The target is the toxin RelE from Alphaproteobacteria.

Target sequence: MQIVSKKTLVAFWTRHPQAKGPLTAWYLAVDKVEWKTSADIKNQFGANVDFVSDNRAIFDIAGNKYRVIVHVSYTYKRVLIKFVGTHAEYAR

Starting minibinder: MTKIQKFLEKQAEAIEKKFKGEKLSKSAKSVIKFVKEQAKEKGDESIEDQYDTAKLAFIALYFKGVISKEEMEENIKKLEELKNQ

The two are predicted to dock like this:
């Protein structure tokens, strides 16, 4: 998969340096992996991913400290980062 | 070095020996480099954060063809043991 908006992650961990390691690991886990359906995402991330729809996923990172929300295009093999934040920021 | 960092260093060295002279994808090399960096990371990360990061890295190594599923599962099991010590 090609991740769009990597700079959104960079901006976030610049403000939250402790997030850099876990979010980099997430980025590397997604980069160049092929997802054909939401089942492939669930197989890879298990309990750490939930779906709003087949094309909208919420990732829990670092024991639920951070959340990443993405839009997924299975046709174009792209992941667009819609939101990255702390759990508290997401709940607002 | 924490116990998790020592384990990551050992695994990175084993992987590099296994693939000495072999061609790995740029993506796979990036994950191996990340594991090495995490083993040397000097910071305030909790053991739980180190576990979560390392687990994601081993899963990434499996999906990029660097380690087998069995190796991934063994490594995650060892990470759980180190976290709970």
């Amino acid at each position: 998969m090609q991740i769009v908006s990597k700079k959104t992650l960079v901006a976030f961990w610049t403000r939250h340096p402790q997030a850099k390691g876990p979010l980099t690991a997430w980025y590397l886990a997604v980069d160049k992996v092929e997802w054909k359906t939401s089942a492939d995402i669930k197989n890879q991330f298990g309990a750490n991913v939930d779906f709003v729809s087949d094309n909208r996923a919420i990732f829990d990172i670092a024991g639920n400290k951070y959340r990443v929300i993405v839009h997924v295009s299975y046709t174009y093999k792209r992941v667009l980062i819609k939101f990255v934040g702390t759990h508290a920021e997401y709940a607002r | 070095m924490t116990k998790i960092q020592k384990f990551l260093e050992k695994q990175a060295e084993a992987i590099e020996k296994k693939f000495k002279g072999e061609k790995l994808s740029k993506s796979a090399k990036s994950v191996i480099k990340f594991v090495k960096e995490q083993a040397k990371e000097k910071g305030d990360e909790s053991i739980e954060d180190q576990y979560d990061t390392a687990k994601l890295a081993f899963i990434a190594l499996y999906f990029k063809g660097v380690i087998s599923k069995e190796e991934m599962e063994e490594n995650i099991k060892k990470l759980e043991e180190l976290k709970n010590q």

All structures and binding changes described here were predicted by a computational model, not measured.

The first mutant made two swaps in the binder, F34T and F63N. F34, on helix 2, lay against the target's G21, T24, A25 and L28, while F63, on helix 3, met its Q44. The mutant was predicted to perform far worse than the starting design, which remained the baseline. The model could not place it reliably, but both swaps removed a large ring, probably costing hydrophobic contact.

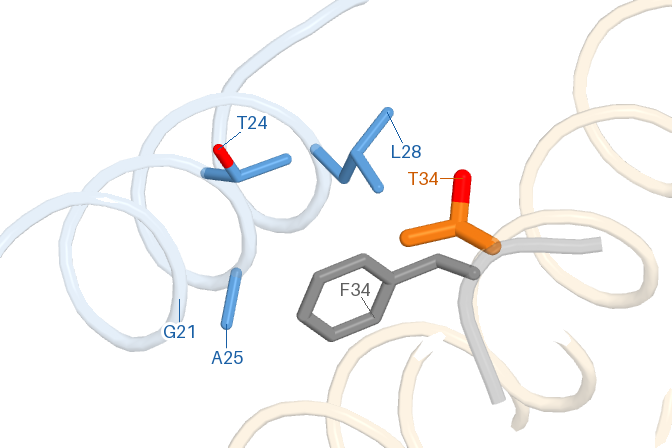
F34T overlaid on the baseline pose, with the old side chain gray, the new one orange, and target G21, T24, A25 and L28 blue. Only one of the repeated predictions is pictured each time, with dashes for its possible hydrogen bonds; a bond that most other predictions lack is treated as absent in the text.

Next came A60M and F63V on helix 3, where the old residues touched target A29 and Q44, respectively. Predicted binding was much weaker than the baseline's. No clear pose emerged, though methionine may be too long for the space alanine occupied.

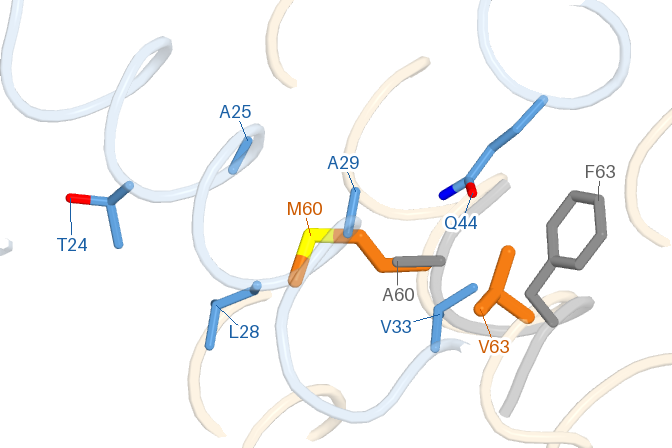
A60M and F63V on the baseline pose, near target A29, V33 and Q44.

S30R and F34R put two arginines on helix 2, where S30 had grazed target L28 and F34 had covered the patch from G21 to L28. The pair appeared to impair modelled binding severely. Its placement was uncertain, but two long, charged side chains would plausibly suit this largely nonpolar patch poorly.

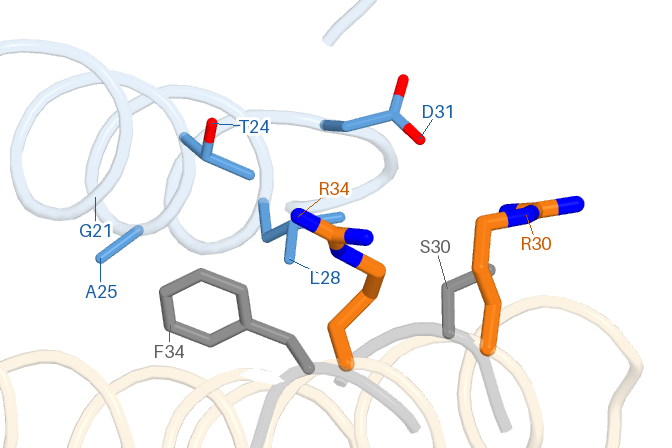
S30R and F34R on the baseline pose, beside target G21, T24, A25 and L28.

S27H and L56Y changed a helix 2 serine resting on target K32 and a helix 3 leucine against target A25 and F45. This mutant performed far worse than the baseline in the prediction. It had no dependable pose. Tyrosine may have crowded the leucine's site, although the histidine could also have contributed.

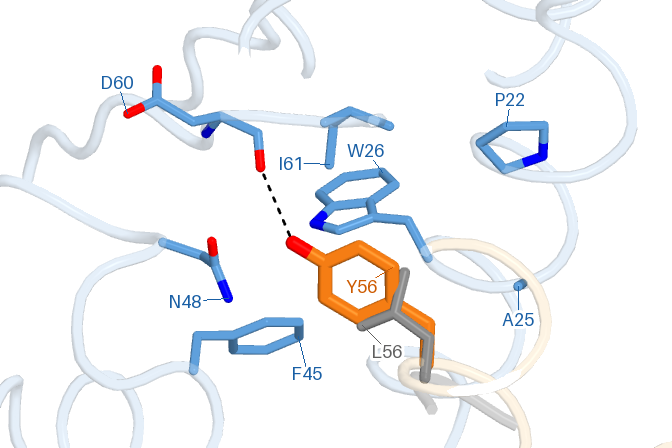
L56Y among target P22, A25, W26 and F45.

T53F and F63T were both on helix 3, where T53 brushed target G21, P22 and A25, and F63 leaned on Q44. Computed binding was weaker than the baseline's. Without a trustworthy structure, the effects of adding one ring and removing another stayed unexplained.

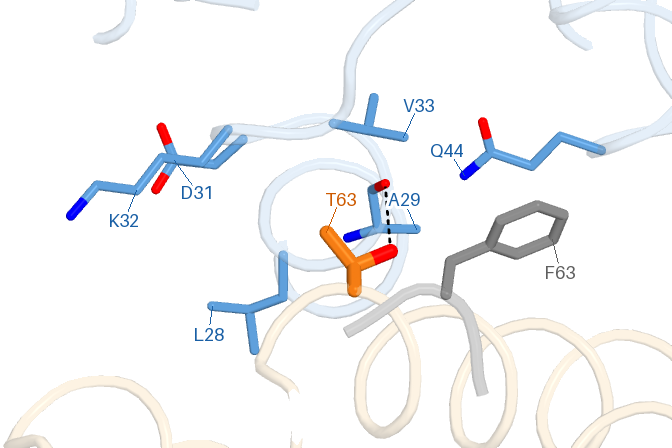
F63T with target K32, V33 and Q44.

F34Y added a hydroxyl to the ring covering target G21, T24, A25 and L28, while E45V replaced a loop residue skimming target Q18 and P22. Together they were predicted to impair binding greatly. The new contacts were uncertain, but burying a hydroxyl or losing the loop's negative charge could have been costly.

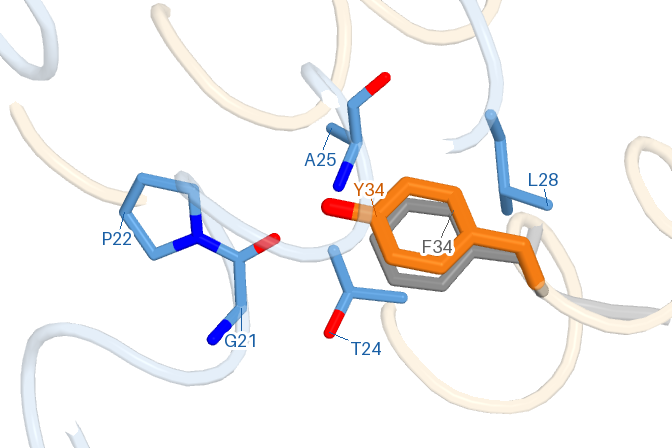
F34Y on the baseline pose, facing target G21, T24, A25 and L28.

L56G and A60M altered neighboring turns of helix 3, where L56 met target A25 and F45, and A60 met A29. The model ranked this mutant far below the baseline and found no convincing pose. Glycine removes the leucine's packing and tends to loosen helices, which may have compounded any crowding from methionine.

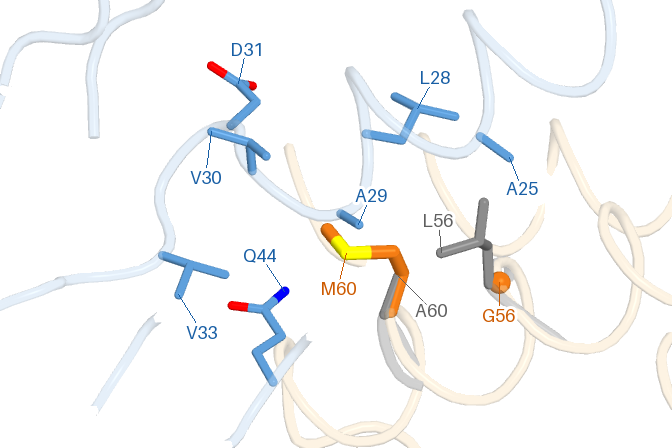
L56G and A60M on the baseline pose, near target A25, L28 and A29.

F34I, T53I and A60V all faced one target helix, where F34 covered the patch around T24, T53 lightly touched G21, P22 and A25, and A60 sat against A29. Predicted binding fell far short of the baseline's. The pose was unresolved, but all three replacements were hydrophobic, suggesting that shape matters here as well as greasiness.

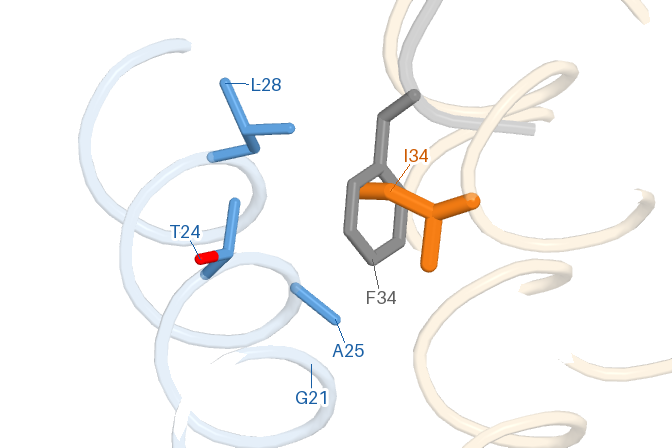
F34I against target G21, T24, A25 and L28.

F34V shrank the side chain over that same patch, and D44T changed a loop residue with no lasting target contact. The swaps appeared to weaken computed binding sharply. No reliable contacts could be assigned, though valine probably could not cover the surface that the ring had.

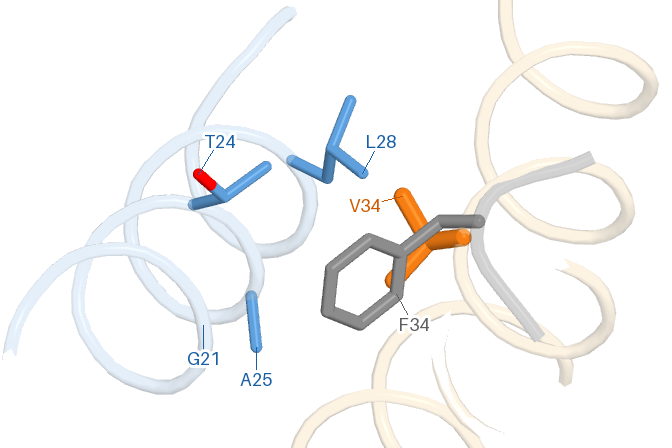
F34V on the baseline pose, opposite target G21, T24, A25 and L28.

Another mutant combined D44Y, at that loop position, with D52E on helix 3. D52 had touched target A62 and hydrogen-bonded to the backbone of G63. This mutant was predicted to perform far better, and it became the baseline. E52 lay against A62 and G63 without the hydrogen bond, while Y44 found no steady partner. Elsewhere, binder E45 gained contact with target Q18 and a salt bridge to K65, and binder L56 reached target W26. The longer glutamate may have let the interface settle more favorably, but neither swap was tested alone.

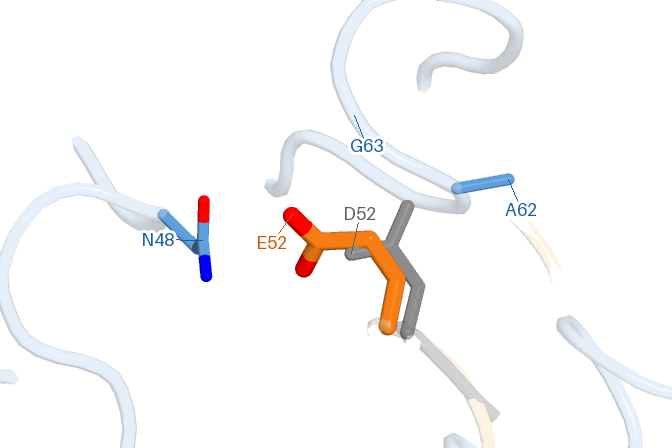
D52E beside target N48, A62 and G63.

On this baseline, T53S, L56A and A60M reshaped helix 3. T53 had grazed target G21, P22 and A25, L56 had contacted A25, W26, A29 and F45, and A60 had touched A29. Modelled binding was much weaker, with no settled pose. Alanine likely left a gap beside the target's aromatic residues that a methionine one turn away could not fill.

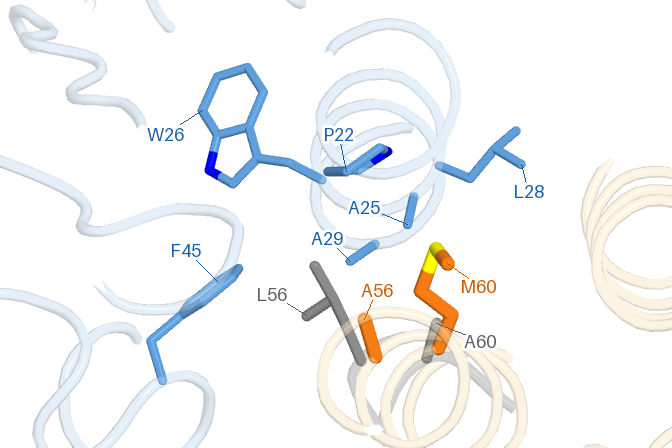
L56A and A60M on the baseline pose, with target A25, W26, A29 and F45.

V31L and F34T changed two helix 2 residues that shared target L28, V31 only marginally and F34 as part of its wider patch. The pair was predicted to impair binding badly. The model gave no firm placement, but a larger residue at 31 apparently could not make up for the missing ring.

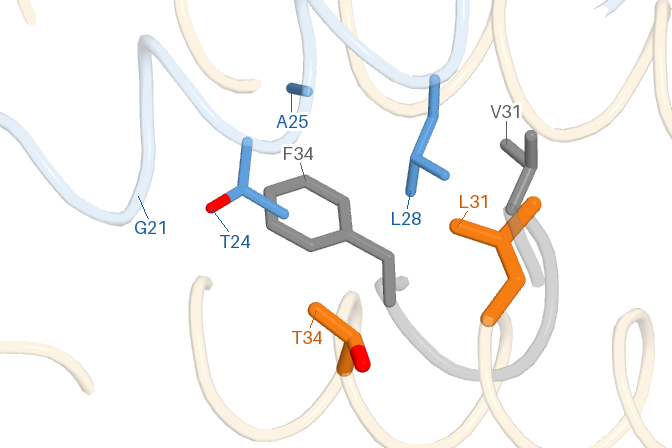
F34T and V31L near target G21, T24, A25 and L28.

F34Q, D49E and T53I came together. F34 and, more loosely, T53 had faced the target helix around A25, while D49, on helix 3, formed a salt bridge with target K65. In the prediction, this mutant fared far worse than the baseline. Its contacts were unclear. Since D49E preserved the charge, a polar glutamine in place of F34 seemed a likelier cause, possibly along with T53I.

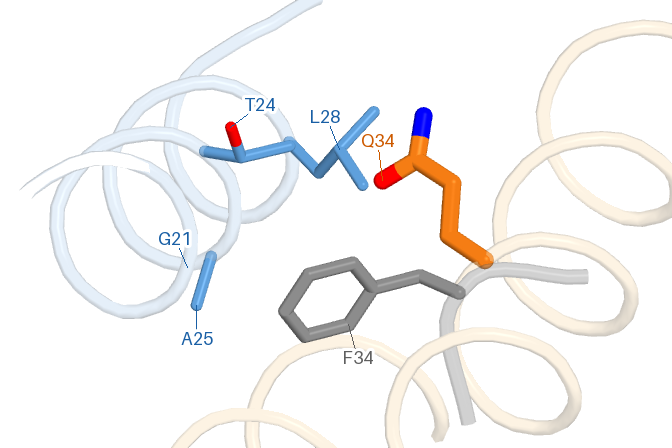
F34Q on the baseline pose, over target G21, T24, A25 and L28.

G43T replaced a loop glycine that had no steady target contact, and I59T replaced a helix 3 residue just within reach of target Q44. Predicted binding was tighter, and both swaps joined the baseline. T43 brushed target Q18, T59 still only grazed Q44, and binder F63 added a contact with target N43. Threonine may suit these polar neighbors, but such small contact changes did not clearly explain the gain.

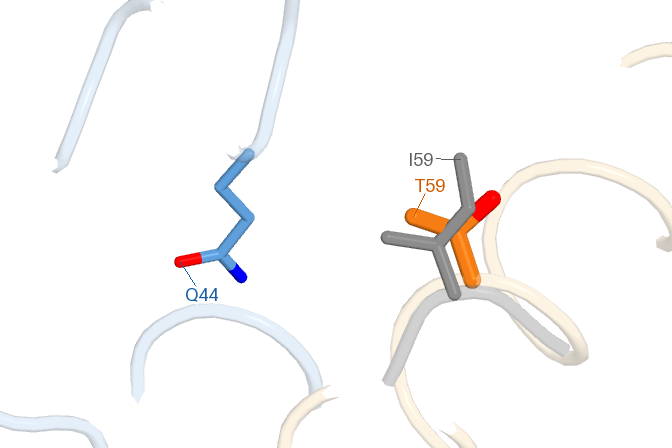
I59T next to target Q44.

F63L and K64W changed adjacent helix 3 residues. F63 had rested on target N43 and Q44, while K64 touched target V33 and hydrogen-bonded to the backbone of L28 and D31. The swaps appeared to damage modelled binding heavily and left no credible pose. Tryptophan probably could not reproduce the backbone bonds made by lysine's flexible, charged tip.

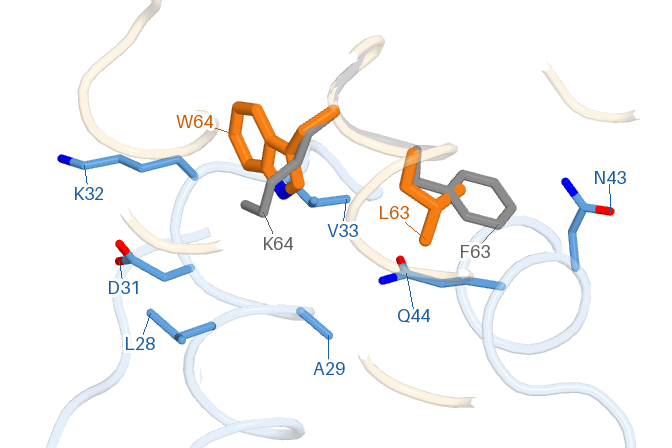
K64W and F63L among target L28, D31, V33, N43 and Q44.

V31T, D49E and F63V changed the binder residues that, respectively, grazed target L28, formed a salt bridge with K65, and lay on N43 and Q44. This mutant was predicted to outperform the baseline, and all three swaps were kept. T31 still grazed L28, E49 held the salt bridge while also reaching target A62, and V63 shifted to target V33.

Elsewhere, binder Y44 met target P22, binder E52 hydrogen-bonded to target N48, and binder T59 settled against target Q44. The binder lost S27's hydrogen bond to the D31 backbone, E45's contact with Q18 and E52's with G63. The gain may reflect this broader adjustment. D49E and F63V had each appeared in much weaker predicted binders, so a poor combination need not condemn every swap in it.

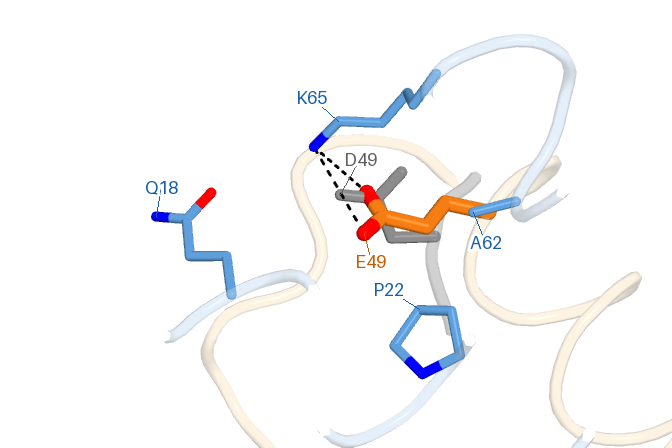
D49E with target Q18, P22, A62 and K65.

That mutant was the best overall, with predicted binding far better than the start's and a confidently modelled interface. It carried V31T, G43T, D44Y, D49E, D52E, I59T and F63V.

Final sequence: MTKIQKFLEKQAEAIEKKFKGEKLSKSAKSTIKFVKEQAKEKTYESIEEQYETAKLAFTALYVKGVISKEEMEENIKKLEELKNQ

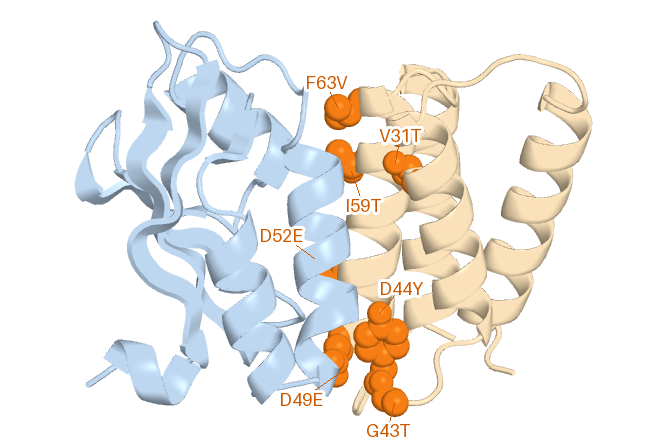
The final complex, with the target pale blue, the binder pale orange and side chains that differ from the start as orange spheres.

For this target, the predictions favor a closely fitted hydrophobic center. On the binder, that means phenylalanine at 34 over target G21, T24, A25 and L28, leucine at 56 against A25, W26 and F45, and a small alanine at 60 beside L28 and A29. Every mutant that altered one of these three ranked far worse, though each also carried other swaps.

Around that center, the model favors binder glutamates at 45 and 49 to pair with target K65, another at 52 to hydrogen-bond with N48, and lysine at 64 to bond with the L28 and D31 backbone and form a salt bridge with D31. Binder S27, Y44, T59 and V63 supply further contacts with target K32, P22, Q44 and V33, respectively, and position 63 need not be aromatic. The predictions argue against replacing F34, even with tyrosine, shrinking or enlarging L56, adding bulk at A60, or trading K64 for a large ring.